The target is a TsaA-like domain-containing protein from Spirochaetia.

Target sequence: MEKMFREIGYVVEGKDVLIQMLPEYAQGLTGLKGFSHLMVLWYPHKANTGEEAPILVEKPYRLAPEALGIFATRSPLRPNSICVSIATVASVDESQGTIGLWWIDAEDGTPVLDIKPYHPSSDRVRDVTLPAWCASWPGYYEESGDFAWDKEFLF

Starting minibinder sequence: MTPAQRELLARMKERLNRLRDRLRRHAIENGIEPDEKAITEEALRMRRQQVRFPEEAKLMPELERMVQ

Backbone model:
């Protein structure tokens, strides 16, 4: 039996990048103002080709094993194509039901499945360890913009 | 470069330019003289922080050449 998830809004890109909430969920923004970062869960509708998602991926990263399980990756092509982005909040307009973002890697029209405020108590872990094949990746979100992801992704 | 890649690159450039415009507006709103080189560097950095699709990652070097 399949479970149904409701889209709660959409990415709208013009001069600014917004999440436009569906009217029935706009009140859910109450109290969101003041959080600098959100976790945005979205569906990569343009990347869905109808192809069956692989469970094993052949060497998806530069130093990865020759076979890596899909759940050890952040590939959007997976059994449930749910992408997660940390986004910096530029504004919250409760009356219009919109959230302004500085940037998100989801394009205009992308369905948003959920949003959650970034809570350090839940989302920030000290002393993280990683497998050797990704141990050299940037340790913080702010550092990843200087990394050569074009050389790292092999898939 | 395939036609599909060229189209994707065009969309990536358009989105990057909108981000540059947002950064420029922010600078002006805070009384800071816009520095176009610094704005472009920051926009590219922010874009690279959220690269998750391999086809976009492969086009990032070309995008950087086009705007720098």
């Amino acid at each position: 039996m399949e479970k149904m998830f409701r889209e709660i809004g959409y990415v709208v890109e013009g001069k600014d990048v917004l999440i436009q909430m569906l009217p029935e969920y706009a009140q859910g923004l109450t109290g969101l103002k003041g959080f600098s970062h959100l976790m945005v869960l979205w569906y990569p509708h343009k990347a869905n080709t109808g192809e069956e998602a692989p469970i094993l991926v052949e060497k998806p990263y530069r130093l990865a094993p020759e076979a890596l399980g899909i759940f050890a990756t952040r590939s959007p092509l997976r059994p449930n194509s749910i992408c997660v982005s940390i986004a910096t909040v530029a504004s919250v307009d409760e009356s219009q039901g919109t959230i302004g973002l500085w940037w998100i890697d989801a394009e205009d029209g992308t369905p948003v499945l959920d949003i959650k405020p970034y809570h350090p108590s839940s989302d920030r872990v000290r002393d993280v360890t990683l497998p050797a094949w990704c141990a050299s990746w940037p340790g913080y979100y702010e550092e990843s913009g200087d990394f050569a992801w074009d050389k790292e992704f092999l898939f | 470069m395939t036609p599909a890649q060229r189209e994707l690159l065009a969309r990536m450039k358009e989105r990057l330019n909108r981000l540059r415009d947002r950064l420029r507006r922010h600078a002006i709103e805070n009384g800071i003289e816009p520095d176009e080189k610094a704005i472009t560097e920051e926009a590219l950095r922010m874009r690279r922080q959220q690269v998750r699709f391999p086809e976009e990652a492969k086009l990032m070097p070309e995008l950087e050449r086009m705007v720098q």

All structures here are computer models, and the effects on binding are predicted from them rather than measured.

## Round 1: Isoleucine at 49

With isoleucine in place of Gln49, in the loop between the binder's second and third helices, the design comes out level with the start in the prediction. The glutamine rests against target Tyr141 and hydrogen-bonds to the backbone of Tyr141 and Glu142. Isoleucine gives up those bonds but lies against target Tyr141, Ser144 and Gly145, apparently an even exchange. The starting design remains the parent.

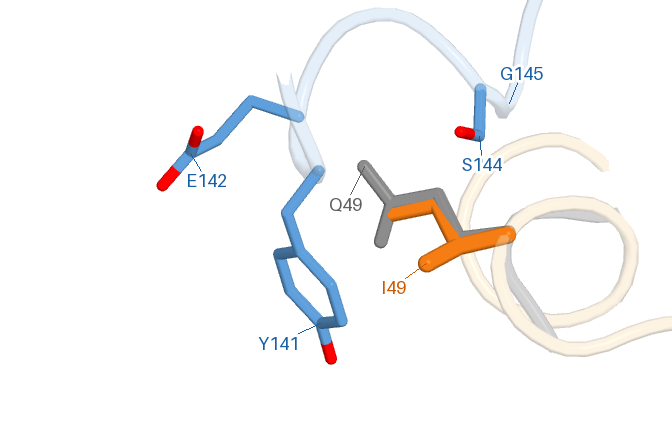
Isoleucine (orange) in place of Gln49 (gray), with target Tyr141, Glu142, Ser144 and Gly145 in blue. Dashes in these pictures mark polar contacts in a single prediction; the text goes by what most predictions agree on, which may be fewer bonds.

## Round 2: Alanine at 15

Alanine in place of Arg15, in the first helix, gives a poorer predicted binder. The arginine forms a salt bridge with target Glu13, packs against Trp103 and Glu107, and hydrogen-bonds to the backbone of Ile104 and Ala106. Alanine's methyl group makes no lasting contact. Binder Arg18 picks up a salt bridge to target Glu13, but this seems to repay only part of the loss.

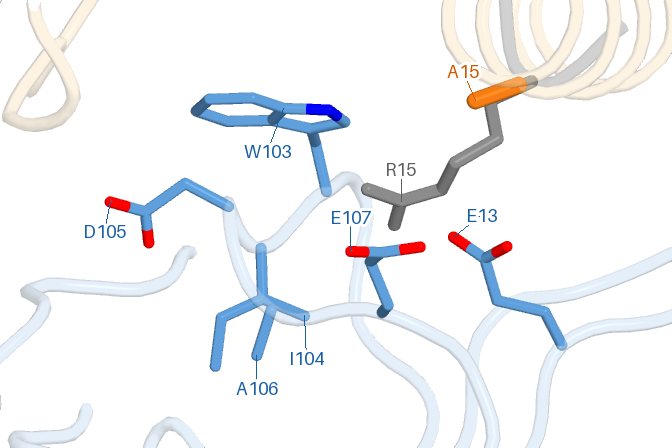
Alanine in place of Arg15, near target Glu13, Trp103, Ile104, Ala106 and Glu107.

## Round 3: Isoleucine at 22

Two turns along the same helix, isoleucine in place of Arg22 comes out behind in the prediction. Arg22 lies against target Asp16 and Trp102 and hydrogen-bonds to the backbone of Lys15 and Trp102. Isoleucine touches only target Trp103, which in turn loses contact with binder Arg47 and Gln50. The missing hydrogen bonds, which a hydrocarbon side chain cannot supply, are a likely cause.

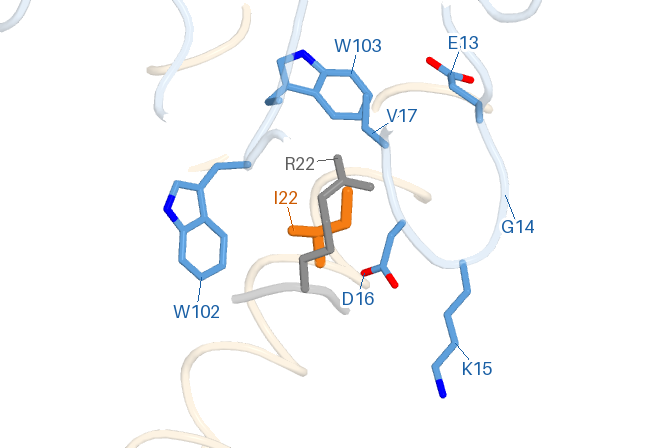
Isoleucine in place of Arg22, beside target Lys15, Asp16, Trp102 and Trp103.

## Round 4: Tyrosine at 15

Tyrosine in place of Arg15 makes a far poorer predicted binder. The model yields no reliable bound arrangement, so no contacts can be assigned to the new residue. A rigid, neutral ring is presumably ill suited to a site where arginine reaches both target Glu13 and the backbone of Ile104 and Ala106.

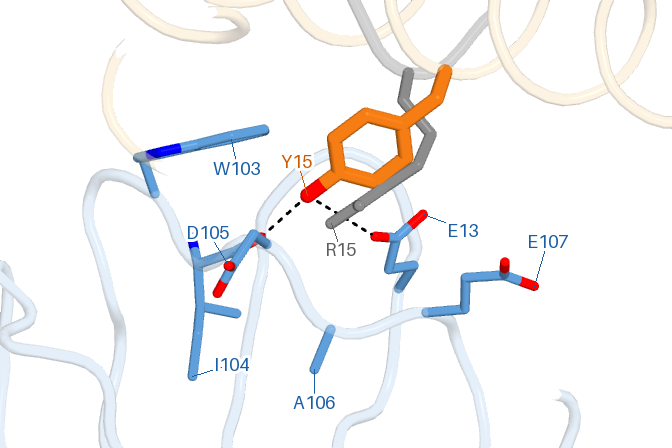
Tyrosine in place of Arg15, with target Glu13 and the stretch from Trp103 to Glu107.

## Round 5: Isoleucine at 15

The design with isoleucine in place of Arg15 falls behind the parent in the prediction, and its placement on the target is also uncertain. Isoleucine can mimic some of arginine's aliphatic stem, but it has no charge to offer target Glu13 and no side-chain donor for the target backbone. Hydrophobicity alone appears insufficient here.

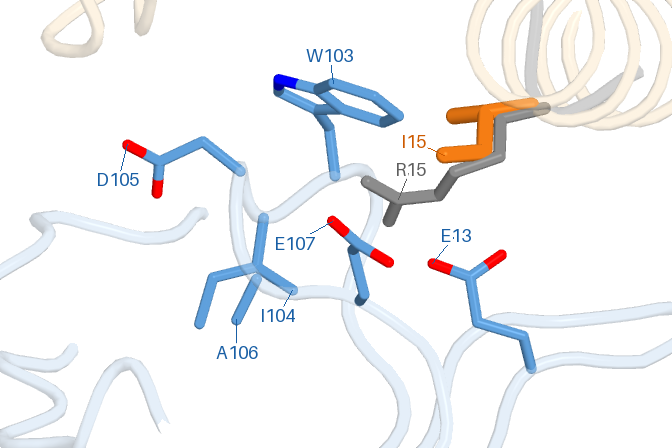
Isoleucine in place of Arg15, shown with target Glu13, Trp103, Ile104 and Ala106.

## Round 6: Glutamate at 22

Glutamate in place of Arg22 comes out far behind in the prediction. The modelled complex is too uncertain for its contacts to be read. The mutation reverses the charge of a residue that sits against target Asp16 and removes its hydrogen-bond donors, so repulsion may compound the loss of the bonds to the target backbone.

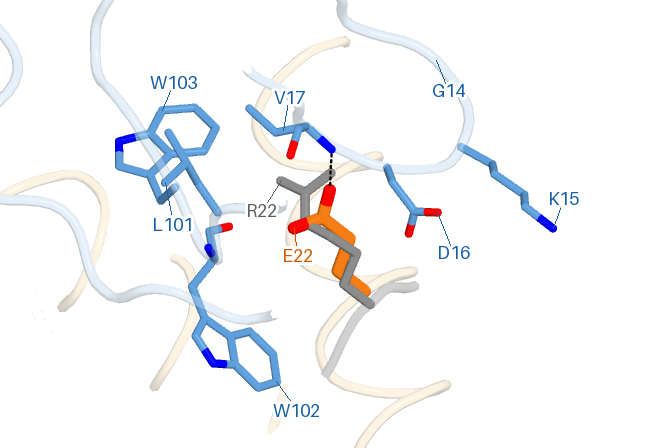
Glutamate in place of Arg22, with target Lys15, Asp16 and Trp102.

## Round 7: Asparagine at 15

A poorer predicted binder results from asparagine in place of Arg15, again without a dependable bound structure. Asparagine can donate hydrogen bonds, but it is short and uncharged, and probably cannot span target Glu13, Ile104 and Ala106. Small, aromatic, aliphatic and polar replacements have all fallen behind, which suggests that the site uses arginine's length, charge and donors together.

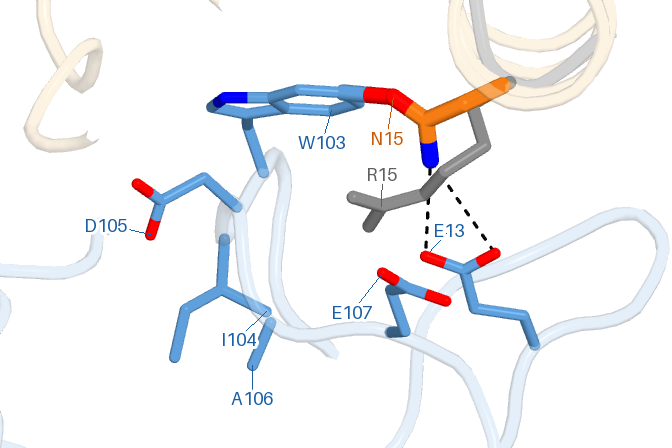
Asparagine in place of Arg15, with target Glu13, Ile104, Ala106 and Glu107.

## Round 8: Histidine at 58

Histidine in place of Lys58, in the third helix, comes out ahead in the prediction. The lysine only grazes target Asp150 and Phe155, whereas histidine settles against Asp150 and hydrogen-bonds to the backbone of Phe153. A compact ring with a defined partner seems more useful than a flexible, charged chain that hardly engages the surface. The His58 design becomes the parent.

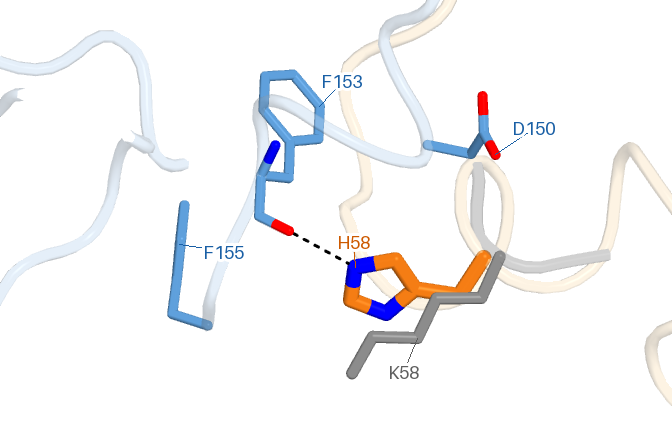
Histidine in place of Lys58, near target Asp150, Phe153 and Phe155.

## Round 9: Glutamate at 49

Against this new parent, glutamate in place of Gln49 is a poorer predicted binder. Glutamine touches target Tyr141 and Gly145 and bonds to the backbone of Glu142; glutamate engages only Tyr141, through packing and a hydrogen bond. Binder Arg45 also loses its contacts with target Glu142 and Asp146. Since isoleucine is tolerated without the backbone bond, the likelier problem is a negative charge beside an acidic target helix.

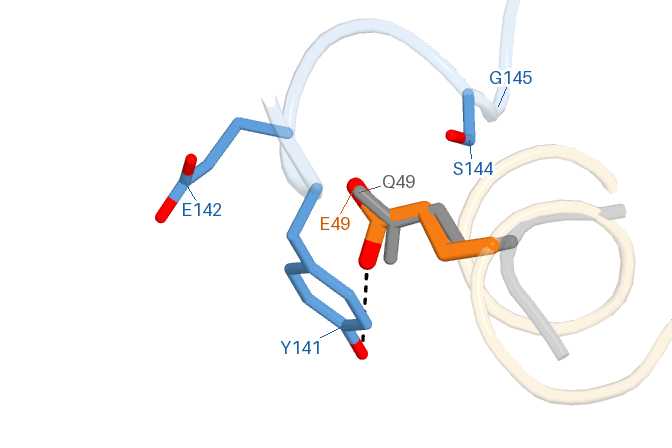
Glutamate in place of Gln49, beside target Tyr141, Glu142 and Gly145.

## Round 10: Methionine at 47

Methionine in place of Arg47, in the second helix, gives a better predicted binder. Both side chains lie against target Trp103, but methionine forgoes the salt bridge to Asp105. Elsewhere, binder Arg18 gains contact with target Gly14, and binder Arg22 moves a hydrogen bond from the backbone of target Lys15 to that of Leu101. A flexible, sulfur-containing chain may suit the indole ring well enough to outweigh the lost ion pair. Met47 is carried forward with His58.

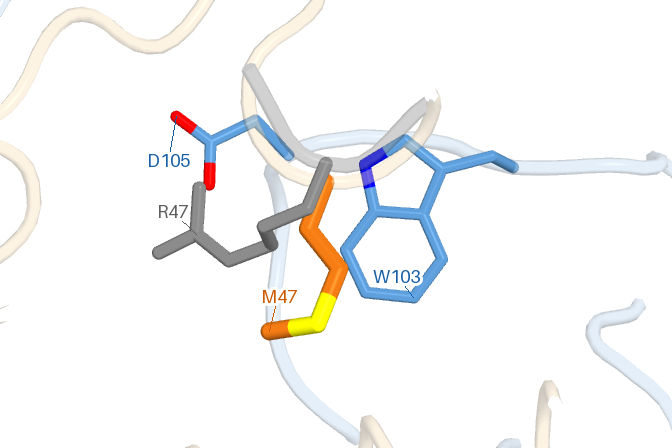
Methionine in place of Arg47, next to target Trp103 and Asp105.

## Round 11: Glutamine at 58

With glutamine in place of His58, the design comes out behind in the prediction. Glutamine preserves the hydrogen bond to the backbone of target Phe153 but no longer rests on Asp150. The advantage of histidine therefore seems to depend on the packing of its ring as well as on the bond, and the parent keeps it.

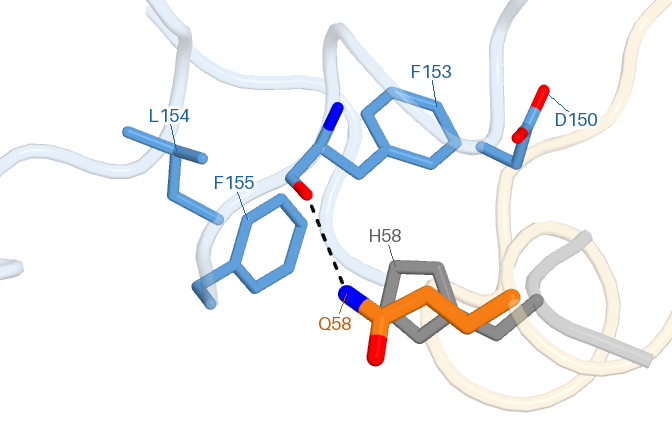
Glutamine in place of His58, with target Asp150, Phe153, Leu154 and Phe155.

## Round 12: Isoleucine at 22 in a new background

Isoleucine in place of Arg22, now alongside Met47 and His58, is again a poorer predicted binder. In this parent, the arginine forms a salt bridge with target Asp16 and bonds to the backbone of Leu101 and Trp102. Isoleucine retains only the packing against Trp102. A setback in both backgrounds supports the view that arginine's polar tip matters.

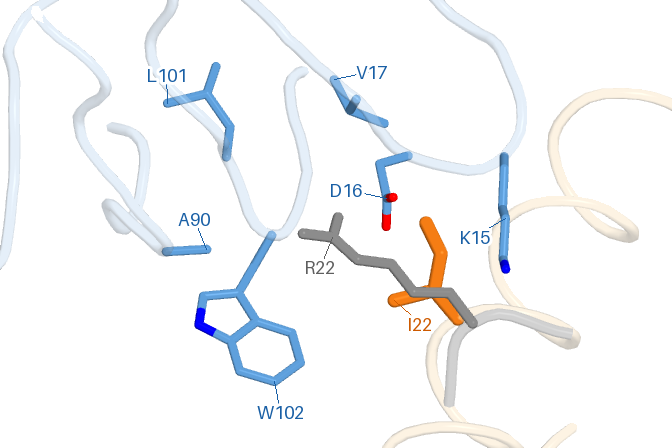
Isoleucine in place of Arg22, near target Asp16, Leu101 and Trp102.

## Round 13: Valine at 22

Valine in place of Arg22 leaves the design far behind in the prediction. It merely brushes target Lys15, and the arginine's contacts with Asp16, Leu101 and Trp102 are gone. One carbon smaller than isoleucine, valine loses even the packing against the tryptophan, which may explain its larger penalty.

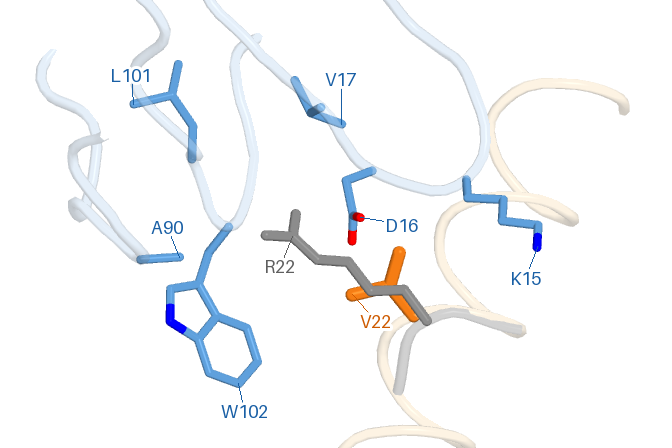
Valine in place of Arg22, with target Lys15, Asp16, Leu101 and Trp102.

## Round 14: Tyrosine at 22

Tyrosine in place of Arg22 is also a far poorer predicted binder. Its ring reaches target Trp102 but restores neither the salt bridge to Asp16 nor the backbone hydrogen bonds, so bulk appears to be no substitute for them. Its contacts do not explain why it fares worse than isoleucine, which touches the same tryptophan.

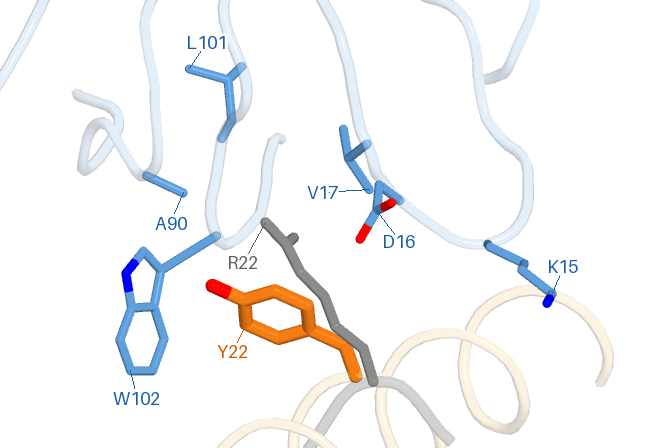
Tyrosine in place of Arg22, beside target Asp16, Leu101 and Trp102.

## Round 15: Serine at 11

Earlier in the first helix, serine in place of Arg11 comes out behind in the prediction. Arg11 packs against target Glu107 and forms a salt bridge with it, though it also lies near the positive charge of target Lys46. Serine makes no persistent contact, and binder Arg15 loses its own packing against Glu107. The attraction to the glutamate apparently outweighs any repulsion from the lysine.

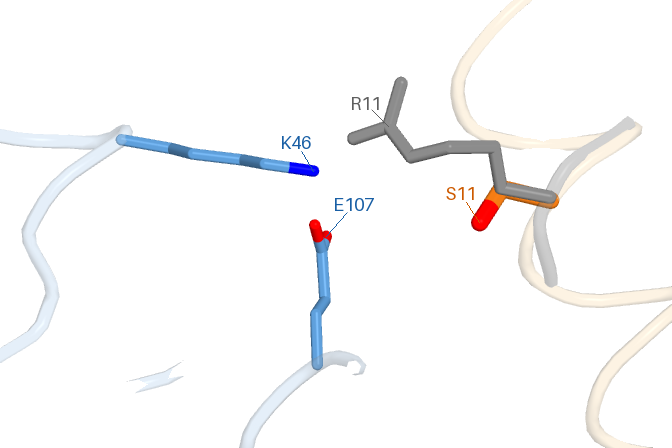
Serine in place of Arg11, with target Lys46 and Glu107.

## Round 16: Serine at 49

Serine in place of Gln49 leaves predicted binding about the same. The parent's glutamine rests on target Tyr141, while serine only skims Tyr141, Ser144 and Gly145. The backbone of binder Gln50 gains a hydrogen bond to target Ser144, perhaps offsetting the lost packing. The position seems to accept quite different neutral side chains, and the parent is unchanged.

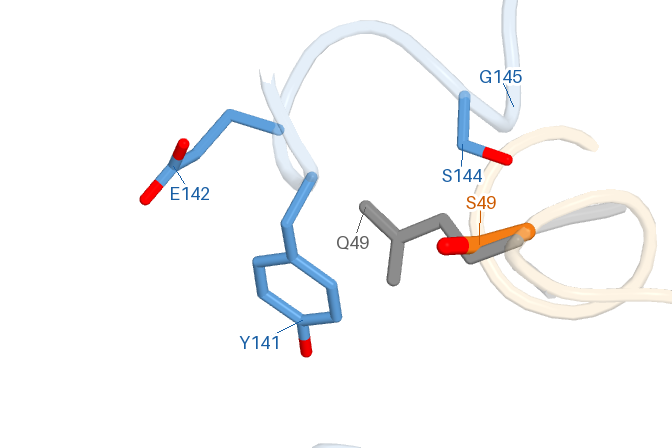
Serine in place of Gln49, near target Tyr141, Ser144 and Gly145.

## Round 17: Glycine at 57

Glycine in place of Ala57, in the third helix, yields a poorer predicted binder. The alanine methyl group sits against the rings of target Trp149 and Phe153, whereas glycine makes only a glancing contact with Asp150. Binder Val51 also parts from target Trp149. Lost hydrophobic packing is a plausible cause, and glycine's flexibility may additionally loosen the helix.

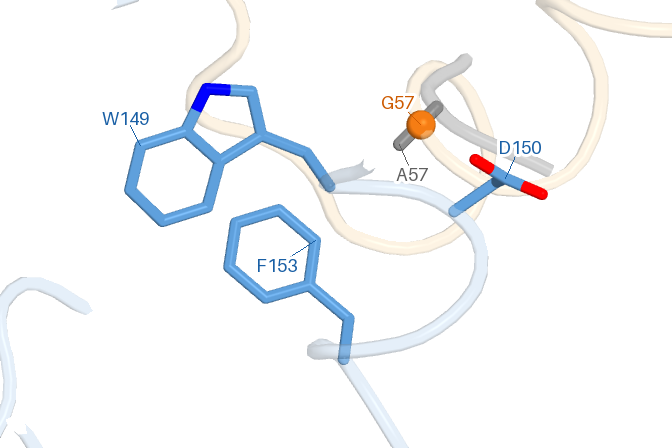
Glycine in place of Ala57, with target Trp149, Asp150 and Phe153.

## Round 18: Tryptophan at 26

The design with tryptophan in place of His26, in the first helix, is on a par with the parent in the prediction. Either ring lies against target Trp102, and the larger one finds no additional partner. Binder Arg22 meanwhile loses its bond to the backbone of that target residue, which may cancel any benefit of the broader ring. His26 is retained.

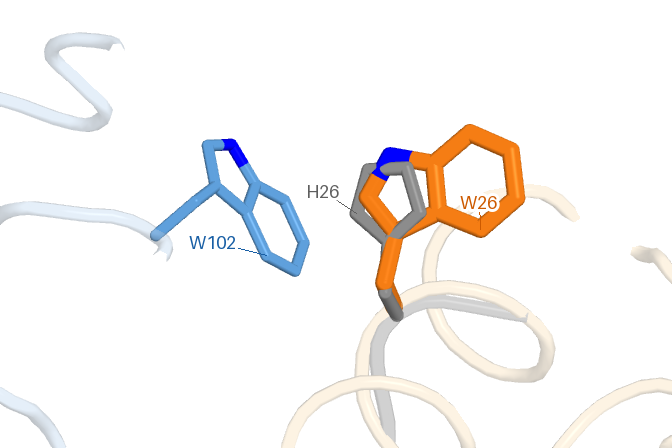
Tryptophan in place of His26, next to target Trp102.

## Round 19: Glutamine at 52

Glutamine in place of Arg52, in the loop before the third helix, comes out ahead in the prediction. The arginine packs against target Trp42 and Cys83 but brings its positive charge close to target Arg74. Glutamine sheds both the packing and the charge while keeping the hydrogen bonds to target Ser85 and the Val84 backbone, along with the bond from its own backbone to target Asp105. Relief of repulsion with these bonds intact probably explains the gain, and the mutation is kept.

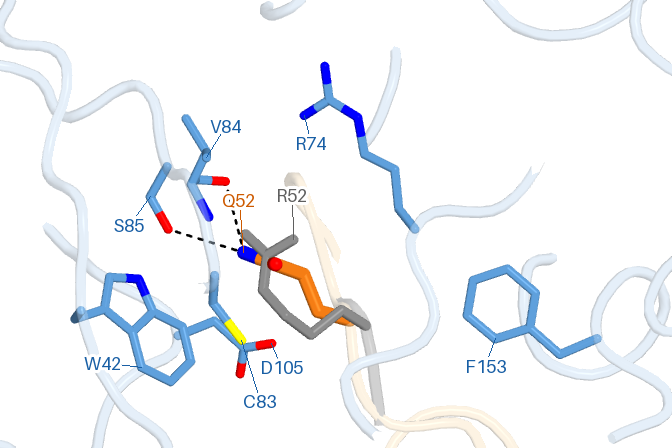
Glutamine in place of Arg52, with target Trp42, Arg74, Cys83, Val84, Ser85 and Asp105.

## The resulting design and the target's preferences

The best design combines methionine in place of Arg47, glutamine in place of Arg52 and histidine in place of Lys58. It is a far better predicted binder than the start, and its interface is modelled with confidence.

Final sequence: MTPAQRELLARMKERLNRLRDRLRRHAIENGIEPDEKAITEEALRMMRQQVQFPEEAHLMPELERMVQ

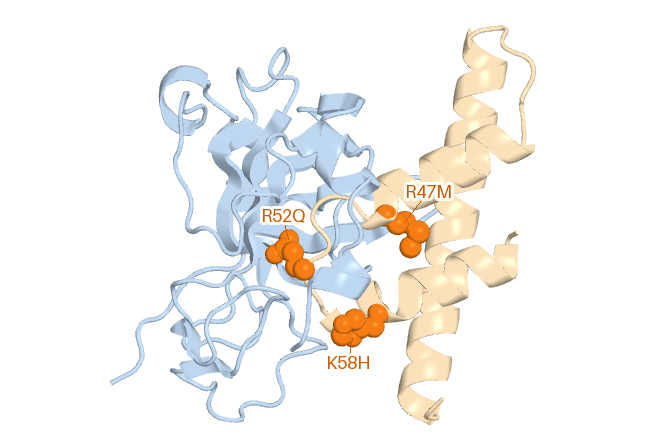
The whole final complex, with the target in pale blue, the binder in pale orange and the mutated side chains Met47, Gln52 and His58 as orange spheres.

Along the binder's first helix, the predictions favor arginine at positions 11, 15 and 22, paired with target Glu107, Glu13 and Asp16 respectively. Arg15 and Arg22 also lie against target tryptophans and donate hydrogen bonds to the target backbone, a combination that none of the tested replacements offers. Position 26 accepts either histidine or tryptophan against target Trp102.

Elsewhere, the predictions favor matching the local surface over retaining positive charge. This means methionine at 47 against target Trp103, and a neutral hydrogen-bonding side chain at 52, near target Arg74. In the third helix, alanine at 57 supplies a methyl group for target Trp149 and Phe153, and histidine at 58 both packs and hydrogen-bonds. Binder Gln50, Phe53 and Pro54 also sit in the modelled interface, but their preferences are untested.

The predictions argue against replacing the three arginines at 11, 15 and 22, and against glycine at 57. They also disfavor negative charge beside the target's acidic groups, whether at position 22 or at position 49, which otherwise tolerates neutral side chains as different as glutamine, isoleucine and serine.